# Nanobody design against ribonuclease VapC

The target is ribonuclease VapC from Roseitalea porphyridii.

Target sequence: MIVIDASVFNKLFLQEPDRELAVALFDTALRDQTPLLAPDLIVHEALAVALHYEVPSHVVFDLLEPFTDAGMRLLRPTRAVAGRAFAMAQGEGRPSLQDCIYHAVALVEGGTFVTADERHVRKTAHHGSVALLREWNGTAG

Starting nanobody, numbered sequentially along the chain: EVQLVESGGGLVQTGDSLRLSCAASGSYLFLSPRAWFRQAPGKQRELVARVLLITSEHYADFAKVRFTISRDTAKQTVYLQMSSLRPEDTAVYYCAVRKQGQTYWGQGTQVTVSS

Structure prediction before any mutation:
């Protein structure tokens, strides 16, 4: 099970470093039927980035469609996830609450949060269930 | 505007191979799902194969052993390699792409397999 954030998803529509790694992560997940999860917040974050770079909004939804059709879950907040994220954000390094929500989904659901955000990983690696995209080996583990 | 152009069809004999190509034009299609369908006379159009992203391939049961879908994202082109062709494979083959919640179709390429 893999939780992804907008920093990884947006590489599907932006020419950014490590784009090929993000494409491989998603391609492997579809091929192997690896569960993909994200908070529904990811949709808003991807749209904000698309707006900034003048990418049409349909591109975000077109890229999401095959994943949601294959069973990718976009999760509403729960007390368990929100509570875990809030506690993490209060802790060492004071990571942003929004990034902690993605990480908390992985902790609660028993998966790995794969992100391109080096700063979040550095601050929170001791909680487990988090990995950098460039260090991700292409499997759910 | 999405445009799809199939090529590579023709008349072949039982046991032959063919490779179909479908070139797509339009914006933001390079990672869009691609598929091949076929329609024999008097029958409904049926899925042959689909590819999501790069290598996430799905095949109809009749195609699993004999046919291979692949894509070249740089050329916006999807291929169907057909081997060990049989007369029952005779059909018009259509490529398809998903964009904005809709499916777009090519005009089709005829494949005819004789005894």
């Amino acid at each position: 099970m893999i939780v992804i954030d907008a920093s990884v998803f947006n590489k599907l529509f932006l020419q950014e470093p490590d784009r090929e790694l993000a494409v491989a992560l998603f391609d492997t997940a579809l091929r192997d039927q690896t569960p993909l999860l994200a908070p529904d917040l990811i949709v808003h974050e991807a749209l904000a980035v698309a707006l900034h770079y003048e990418v049409p909004s349909h591109v975000v939804f077109d890229l999401l469609e095959p994943f949601t059709d294959a069973g990718m879950r976009l999760l509403r907040p729960t007390r368990a996830v929100a509570g875990r994220a809030f506690a993490m954000a209060q802790g060492e390094g004071r990571p942003s609450l929004q990034d902690c929500i993605y990480h908390a989904v992985a902790l609660v659901e028993g998966g790995t949060f794969v992100t391109a955000d080096e700063r979040h990983v550095r601050k929170t690696a001791h909680h487990g269930s988090v990995a950098l995209l460039r260090e991700w080996n292409g499997t759910a583990g | 505007e999405v445009q799809l152009v199939e090529s590579g069809g023709g008349l072949v004999q039982t046991g032959d191979s063919l490779r179909l190509s479908c070139a797509a034009s339009g914006s933001y299609l390079f990672l869009s799902p691609r598929a091949w369908f076929r329609q024999a006379p008097g029958k409904q159009r049926e899925l042959v194969a689909r590819v999501l992203l790069i290598t996430s391939e799905h095949y109809a049961d009749f195609a699993k052993v004999r046919f291979t879908i692949s894509r070249d994202t740089a050329k916006q082109t999807v291929y169907l390699q057909m081997s060990s062709l049989r007369p029952e494979d005779t059909a018009v083959y259509y490529c398809a792409v998903r964009k904005q919640g809709q499916t777009y179709w090519g005009q089709g390429t005829q494949v005819t397999v004789s005894s």

All structures and binding effects described here come from computation, not from experiment.

## 1. Leu52Asp

Leu52Asp is predicted to yield a much looser binder than the starting design. In CDR2, Leu52 packs against the target's Leu30 and Pro66, whereas the aspartate variant has no reliable bound model. A carboxylate probably pays too much to shed its water beside these nonpolar residues.

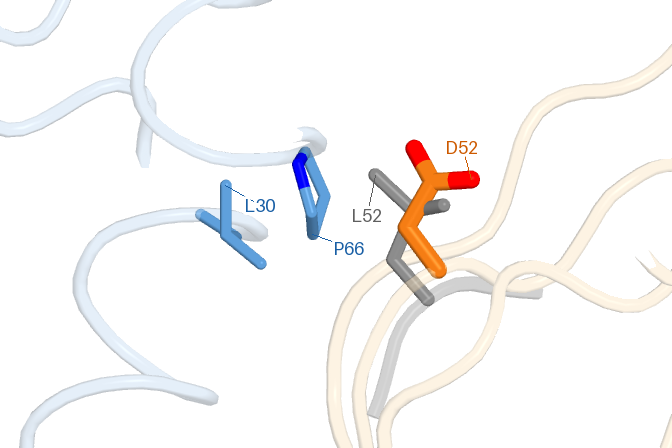
Leu52Asp overlaid on the earlier pose near target Leu30 and Pro66, with the old side chain gray, the new one orange and target residues blue. Here and below, any dashes link polar atoms that lie close in one sampled model; a bond that most other predictions lack is treated as absent in the text.

## 2. Ser56Trp

Ser56Trp is predicted to be highly detrimental to binding. This CDR2 serine lies against the target's Leu30 and Arg31, and its backbone hydrogen-bonds to target Asp27. The variant cannot be placed with confidence, perhaps because an indole is too bulky to sit so close to the helix.

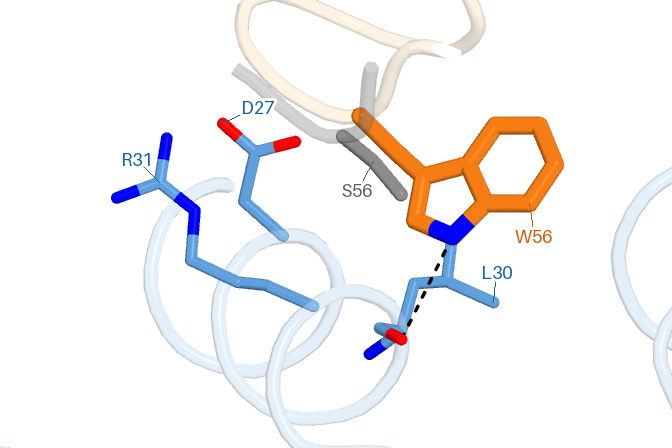
Ser56Trp beside target Asp27, Leu30 and Arg31.

## 3. Tyr28Trp

For Tyr28Trp, the computed result is rough parity with the starting design, which remains the current lead. In CDR1, Tyr28 rests on the target's Pro56 and Val59, and tryptophan also reaches target Val55. Elsewhere, binder Ser56 adds a hydrogen bond to target Asp27, while binder Leu53 leaves target Leu30 and Phe67. Either ring seems to suit this nonpolar patch.

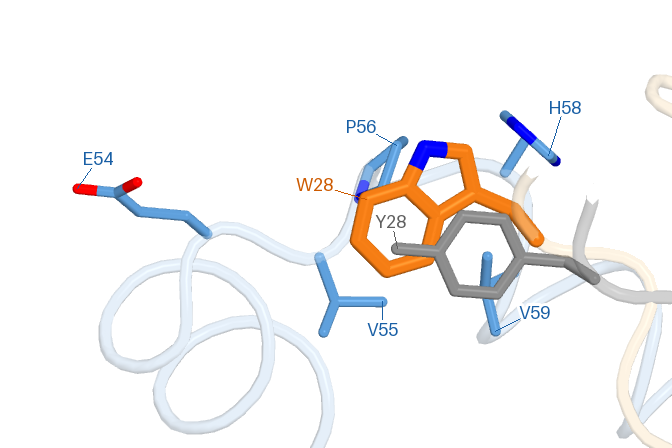
Tyr28Trp beside target Val55, Pro56 and Val59.

## 4. Phe30Tyr

Predicted affinity following Phe30Tyr is about maintained, and the change is not kept. Both rings lie against the target's Arg19 from CDR1, so the hydroxyl appears to add little. Binder Ser56 again picks up a hydrogen bond to target Asp27.

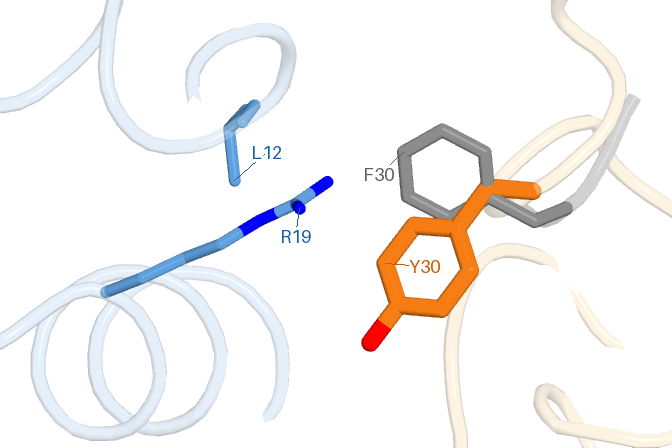
Phe30Tyr beside target Leu12 and Arg19.

## 5. Phe30Met

Phe30Met yields a far weaker binder in the prediction. The ring's contact with the target's Arg19 goes, and no dependable pose emerges. Methionine offers arginine neither an aromatic face nor an opposite charge, which may contribute, though it hardly explains so large a drop.

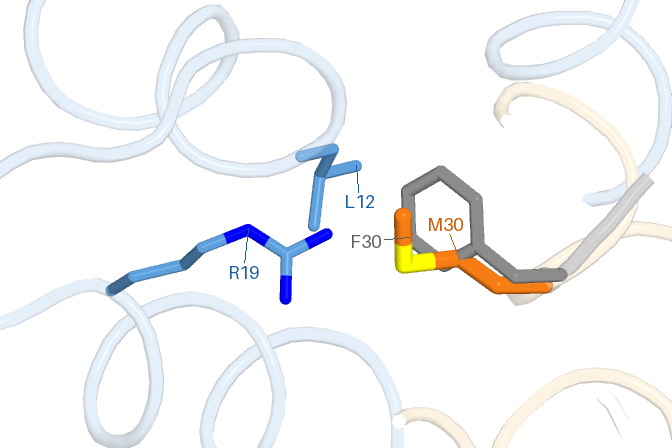
Phe30Met beside target Leu12 and Arg19.

## 6. Leu53Lys

Lys in place of binder Leu53 is expected to harm binding severely. The CDR2 leucine nestles among the target's Phe26, Asp27, Leu30 and Phe67, and with lysine the binding mode becomes uncertain. Burying a charge in this mostly hydrophobic site likely costs more than pairing with Asp27 could return.

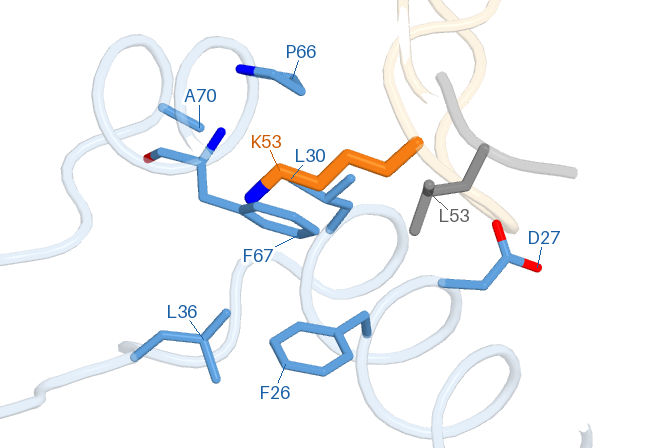
Leu53Lys overlaid on the earlier pose, among target Phe26, Asp27, Leu30 and Phe67.

## 7. Ser56Asp and Arg98Ala

For Ser56Asp with Arg98Ala, modelled binding shows a loss relative to the current lead. Asp56 still touches the target's Leu30, but brings a negative charge near target Asp27 where serine made a backbone hydrogen bond. Binder Ile54 also stops packing on Asp27. In CDR3, alanine removes Arg98's salt bridge to target Glu65. Both changes look electrostatically unfavorable, and their effects cannot be separated.

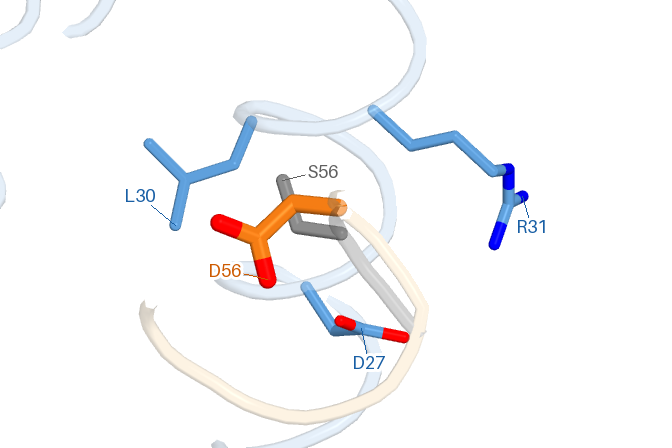
Ser56Asp beside target Asp27, Leu30 and Arg31.

## 8. Gly101Met

Computed affinity decreases following Gly101Met. Glycine and methionine at this CDR3 position both only graze the target's Asp62 and Glu65, so the contacts leave the loss unexplained. The loop may depend on glycine's backbone freedom.

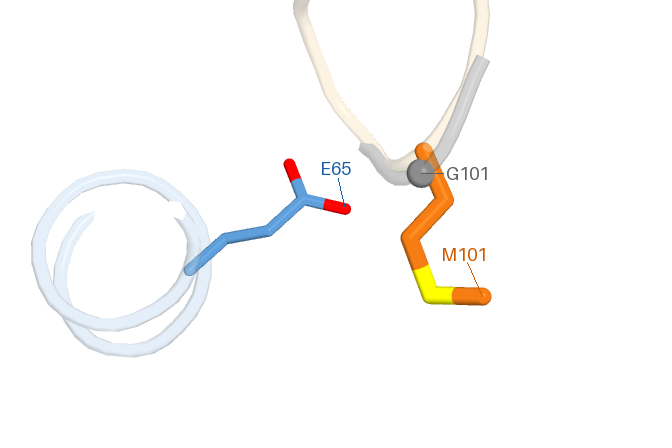
Gly101Met beside target Glu65.

## 9. Ser32Tyr and Lys99Ser

Ser32Tyr and Lys99Ser together yield a tighter predicted binder, which becomes the current lead. In CDR1, Ser32 has no lasting target contact, whereas tyrosine hydrogen-bonds to the target's Asp62 and packs on Asp62 and Leu63. In CDR3, Ser99 trades the lysine's packing on target His58 for its own hydrogen bond to Asp62.

Binder Tyr28 now reaches target Val55, while the binder's Leu31, Leu53 and Arg98 lose target Leu63, Phe67 and Glu65, respectively. Hydroxyl donors around the Asp62 carboxylate plausibly outweigh these losses, but neither change can be credited alone.

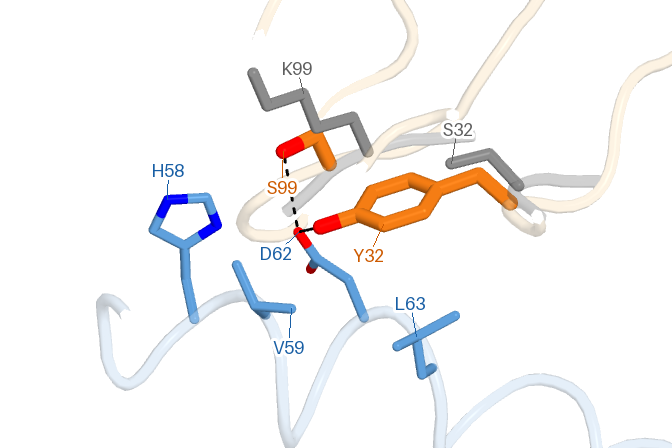
Ser32Tyr and Lys99Ser beside target His58, Val59, Asp62 and Leu63.

## 10. Tyr28Arg and Tyr32Arg

Tyr28Arg combined with Tyr32Arg is predicted to be strongly detrimental. Arg28 abandons the target's Val55, Pro56 and Val59. Arg32 merely brushes target His58 and Asp62, forming no salt bridge to replace the tyrosine's hydrogen bond and packing. Smaller gains and losses occur around CDR2, and binder Leu31 leaves target Leu12. Losing both tyrosines' interactions probably accounts for the drop, in unknown shares.

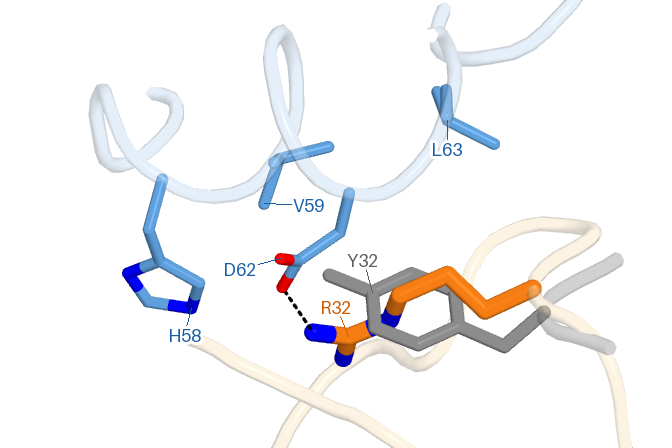
Tyr32Arg beside target His58, Val59, Asp62 and Leu63.

## 11. Ile54Val

For Ile54Val, the computed result is a gain, and the variant takes over as the current lead. The shorter CDR2 side chain gives up the target's Val23 but keeps its packing and backbone hydrogen bond with target Asp27. Binder Ser56 adds a hydrogen bond to Asp27, and binder Arg98 recovers its salt bridge to target Glu65. Trimming the side chain may let the loop settle better against the helix.

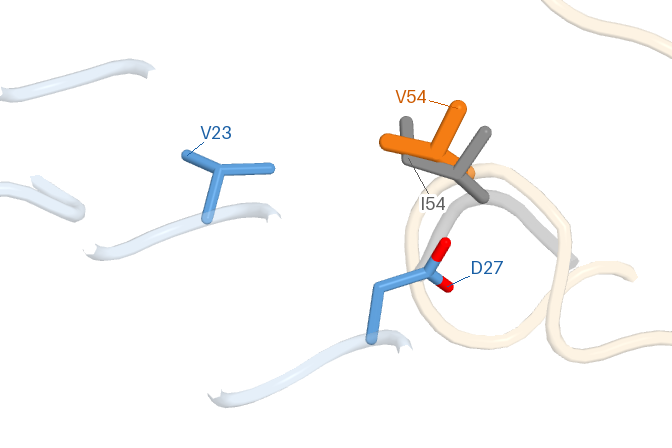
Ile54Val beside target Val23 and Asp27.

## 12. Tyr28Trp and Leu53Val

Predicted affinity falls following Tyr28Trp with Leu53Val. Trp28 covers the same target residues as tyrosine: Val55, Pro56 and Val59. Val53 keeps target Val23 and Asp27 but exchanges Phe26 for Phe67, and binder Arg98 loses its bridge to target Glu65. Because Tyr28Trp was about neutral earlier, the shorter reach of valine is the likelier cause, though that comparison used a different background.

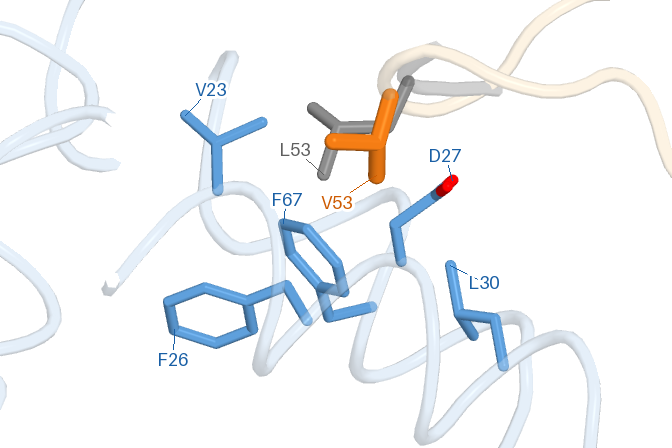
Leu53Val among target Val23, Phe26, Asp27, Leu30 and Phe67.

## 13. Tyr32Asp

Tyr32Asp is modelled as yielding a much looser binder. It replaces a hydrogen bond to the target's Asp62 with a nearby like charge, and the packing on target Leu63 disappears. Binder Phe30 gains target Phe13 and Val59, while the binder's Tyr28, Leu31 and Leu53 each give up some packing. Repulsion between the carboxylates probably unsettles CDR1.

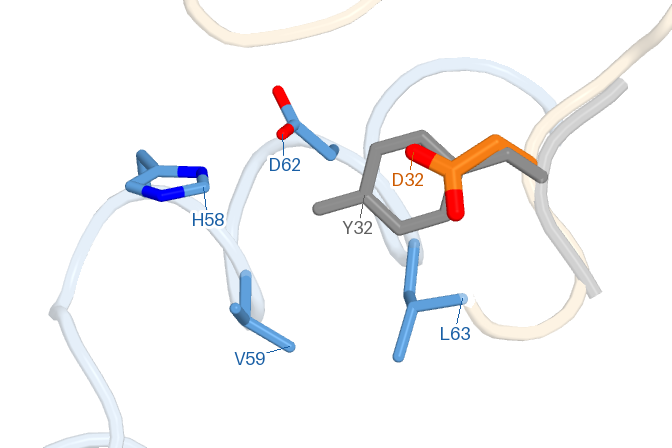
Tyr32Asp beside target His58, Val59, Asp62 and Leu63.

## 14. Leu52Ile

Leu52Ile is predicted to be roughly neutral, so the current lead keeps leucine. Both isomers pack on the target's Leu30, while neighboring binder Leu53 moves from target Val23 toward Leu30 and Phe67. Set against Leu52Asp, this suggests that nonpolar character matters more here than branching.

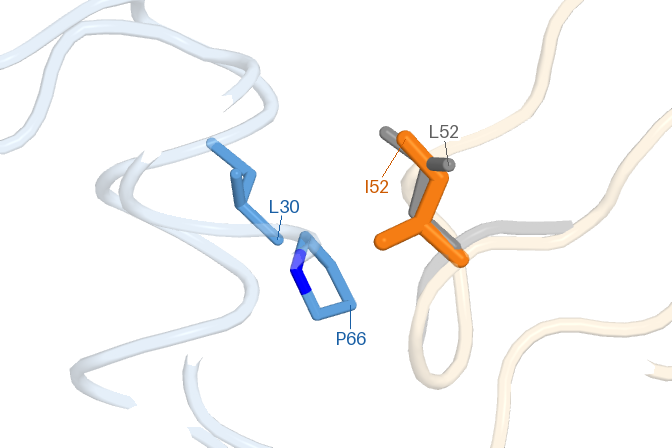
Leu52Ile beside target Leu30 and Pro66.

## 15. Tyr32Asn

For Tyr32Asn, computed binding is about level with the current lead, which retains tyrosine. Asparagine preserves the hydrogen bond to the target's Asp62 without the ring's packing, and binder Leu53 loses target Val23. Asparagine and aspartate are similar in size yet fare very differently, which points to a neutral hydrogen-bond donor as the main requirement.

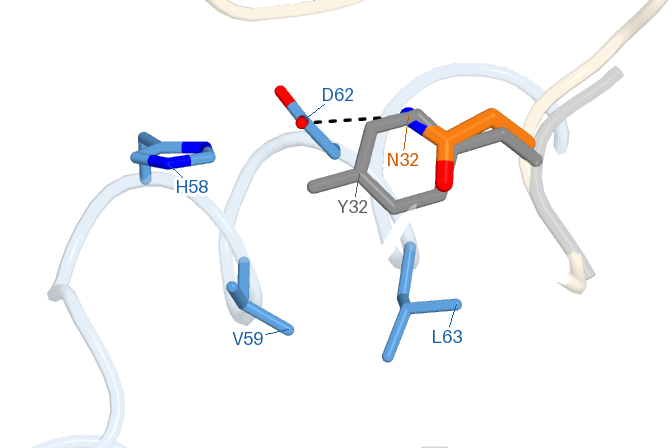
Tyr32Asn beside target His58, Val59, Asp62 and Leu63.

## 16. Tyr28Gly

Expected affinity decreases following Tyr28Gly. Glycine leaves the target's Val55, Pro56 and Val59 uncovered, and the other contacts hold. This suggests that the ring's packing contributes to binding, although extra CDR1 flexibility could also play a part.

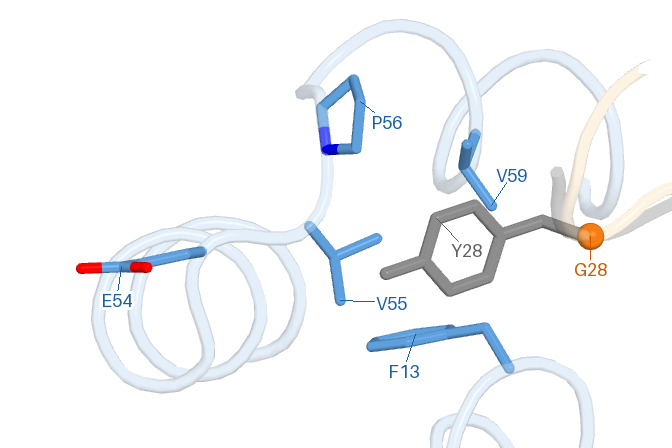
Tyr28Gly beside target Val55, Pro56 and Val59.

## 17. Phe30Asp

Phe30Asp yields a tighter binder in the prediction and is carried forward. In the current lead, Phe30 makes only glancing contact with the target's Arg19, whereas aspartate forms a salt bridge with it. The charge pair apparently outweighs the loss of binder Val54's packing on target Asp27 and of binder Arg98's bridge to target Glu65.

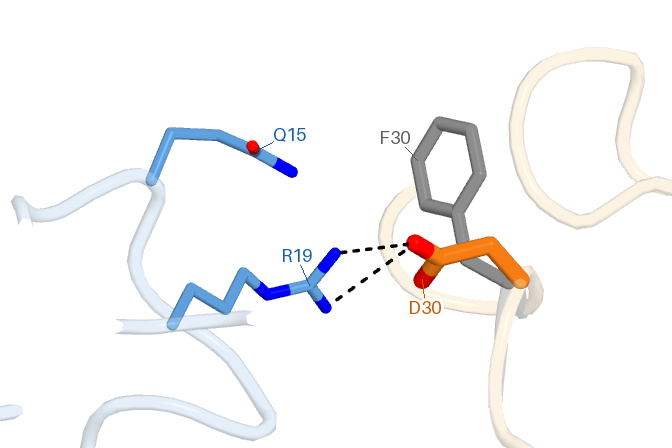
Phe30Asp beside target Gln15 and Arg19.

## Final design

The best design combines Phe30Asp, Ser32Tyr, Ile54Val and Lys99Ser. It is predicted to bind far better than the starting nanobody, and its interface is modelled with confidence.

Final sequence: EVQLVESGGGLVQTGDSLRLSCAASGSYLDLYPRAWFRQAPGKQRELVARVLLVTSEHYADFAKVRFTISRDTAKQTVYLQMSSLRPEDTAVYYCAVRSQGQTYWGQGTQVTVSS

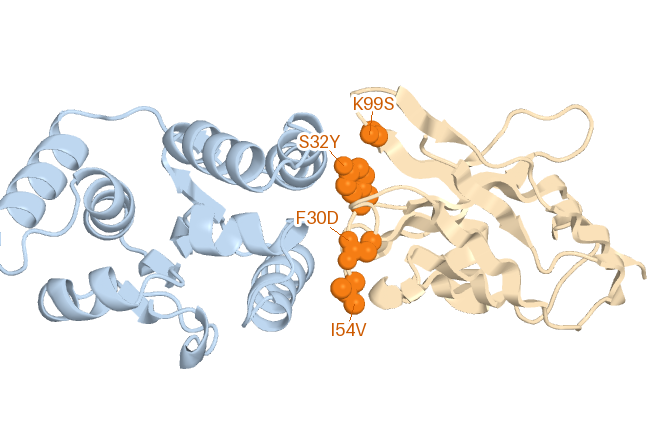
The whole final complex, with the target pale blue, the binder pale orange and side chains that differ from the start as orange spheres.

## What the predictions favor

The predictions favor polar partners for the target's Arg19, Asp27 and Asp62. Arg19 is best met by aspartate at binder position 30, with aromatic rings tolerated and methionine disfavored. Asp27 takes hydrogen bonds from the backbone of binder residues 54 to 56 and from the binder's Thr55 and Ser56 side chains, with Thr55 also bonding to target Arg31. Valine is preferred to isoleucine at binder position 54. Asp62 suits a neutral donor, tyrosine or asparagine, at binder position 32, and also bonds to the binder's Ser99 and Gln100 backbone.

The nonpolar surfaces call for an aromatic ring at binder position 28 over target Val55, Pro56 and Val59, leucine at 53 against target Val23 and Phe26, and leucine or isoleucine at 52. Binder Leu31 and Pro33, never varied, cover target Leu12 and Pro66. The salt bridge to target Glu65 appears dispensable.

The predictions argue against charges at binder positions 52 and 53, bulk at 56, glycine at 28 and methionine at 101. They also disfavor a carboxylate beside the target's Asp62, and possibly one beside its Asp27.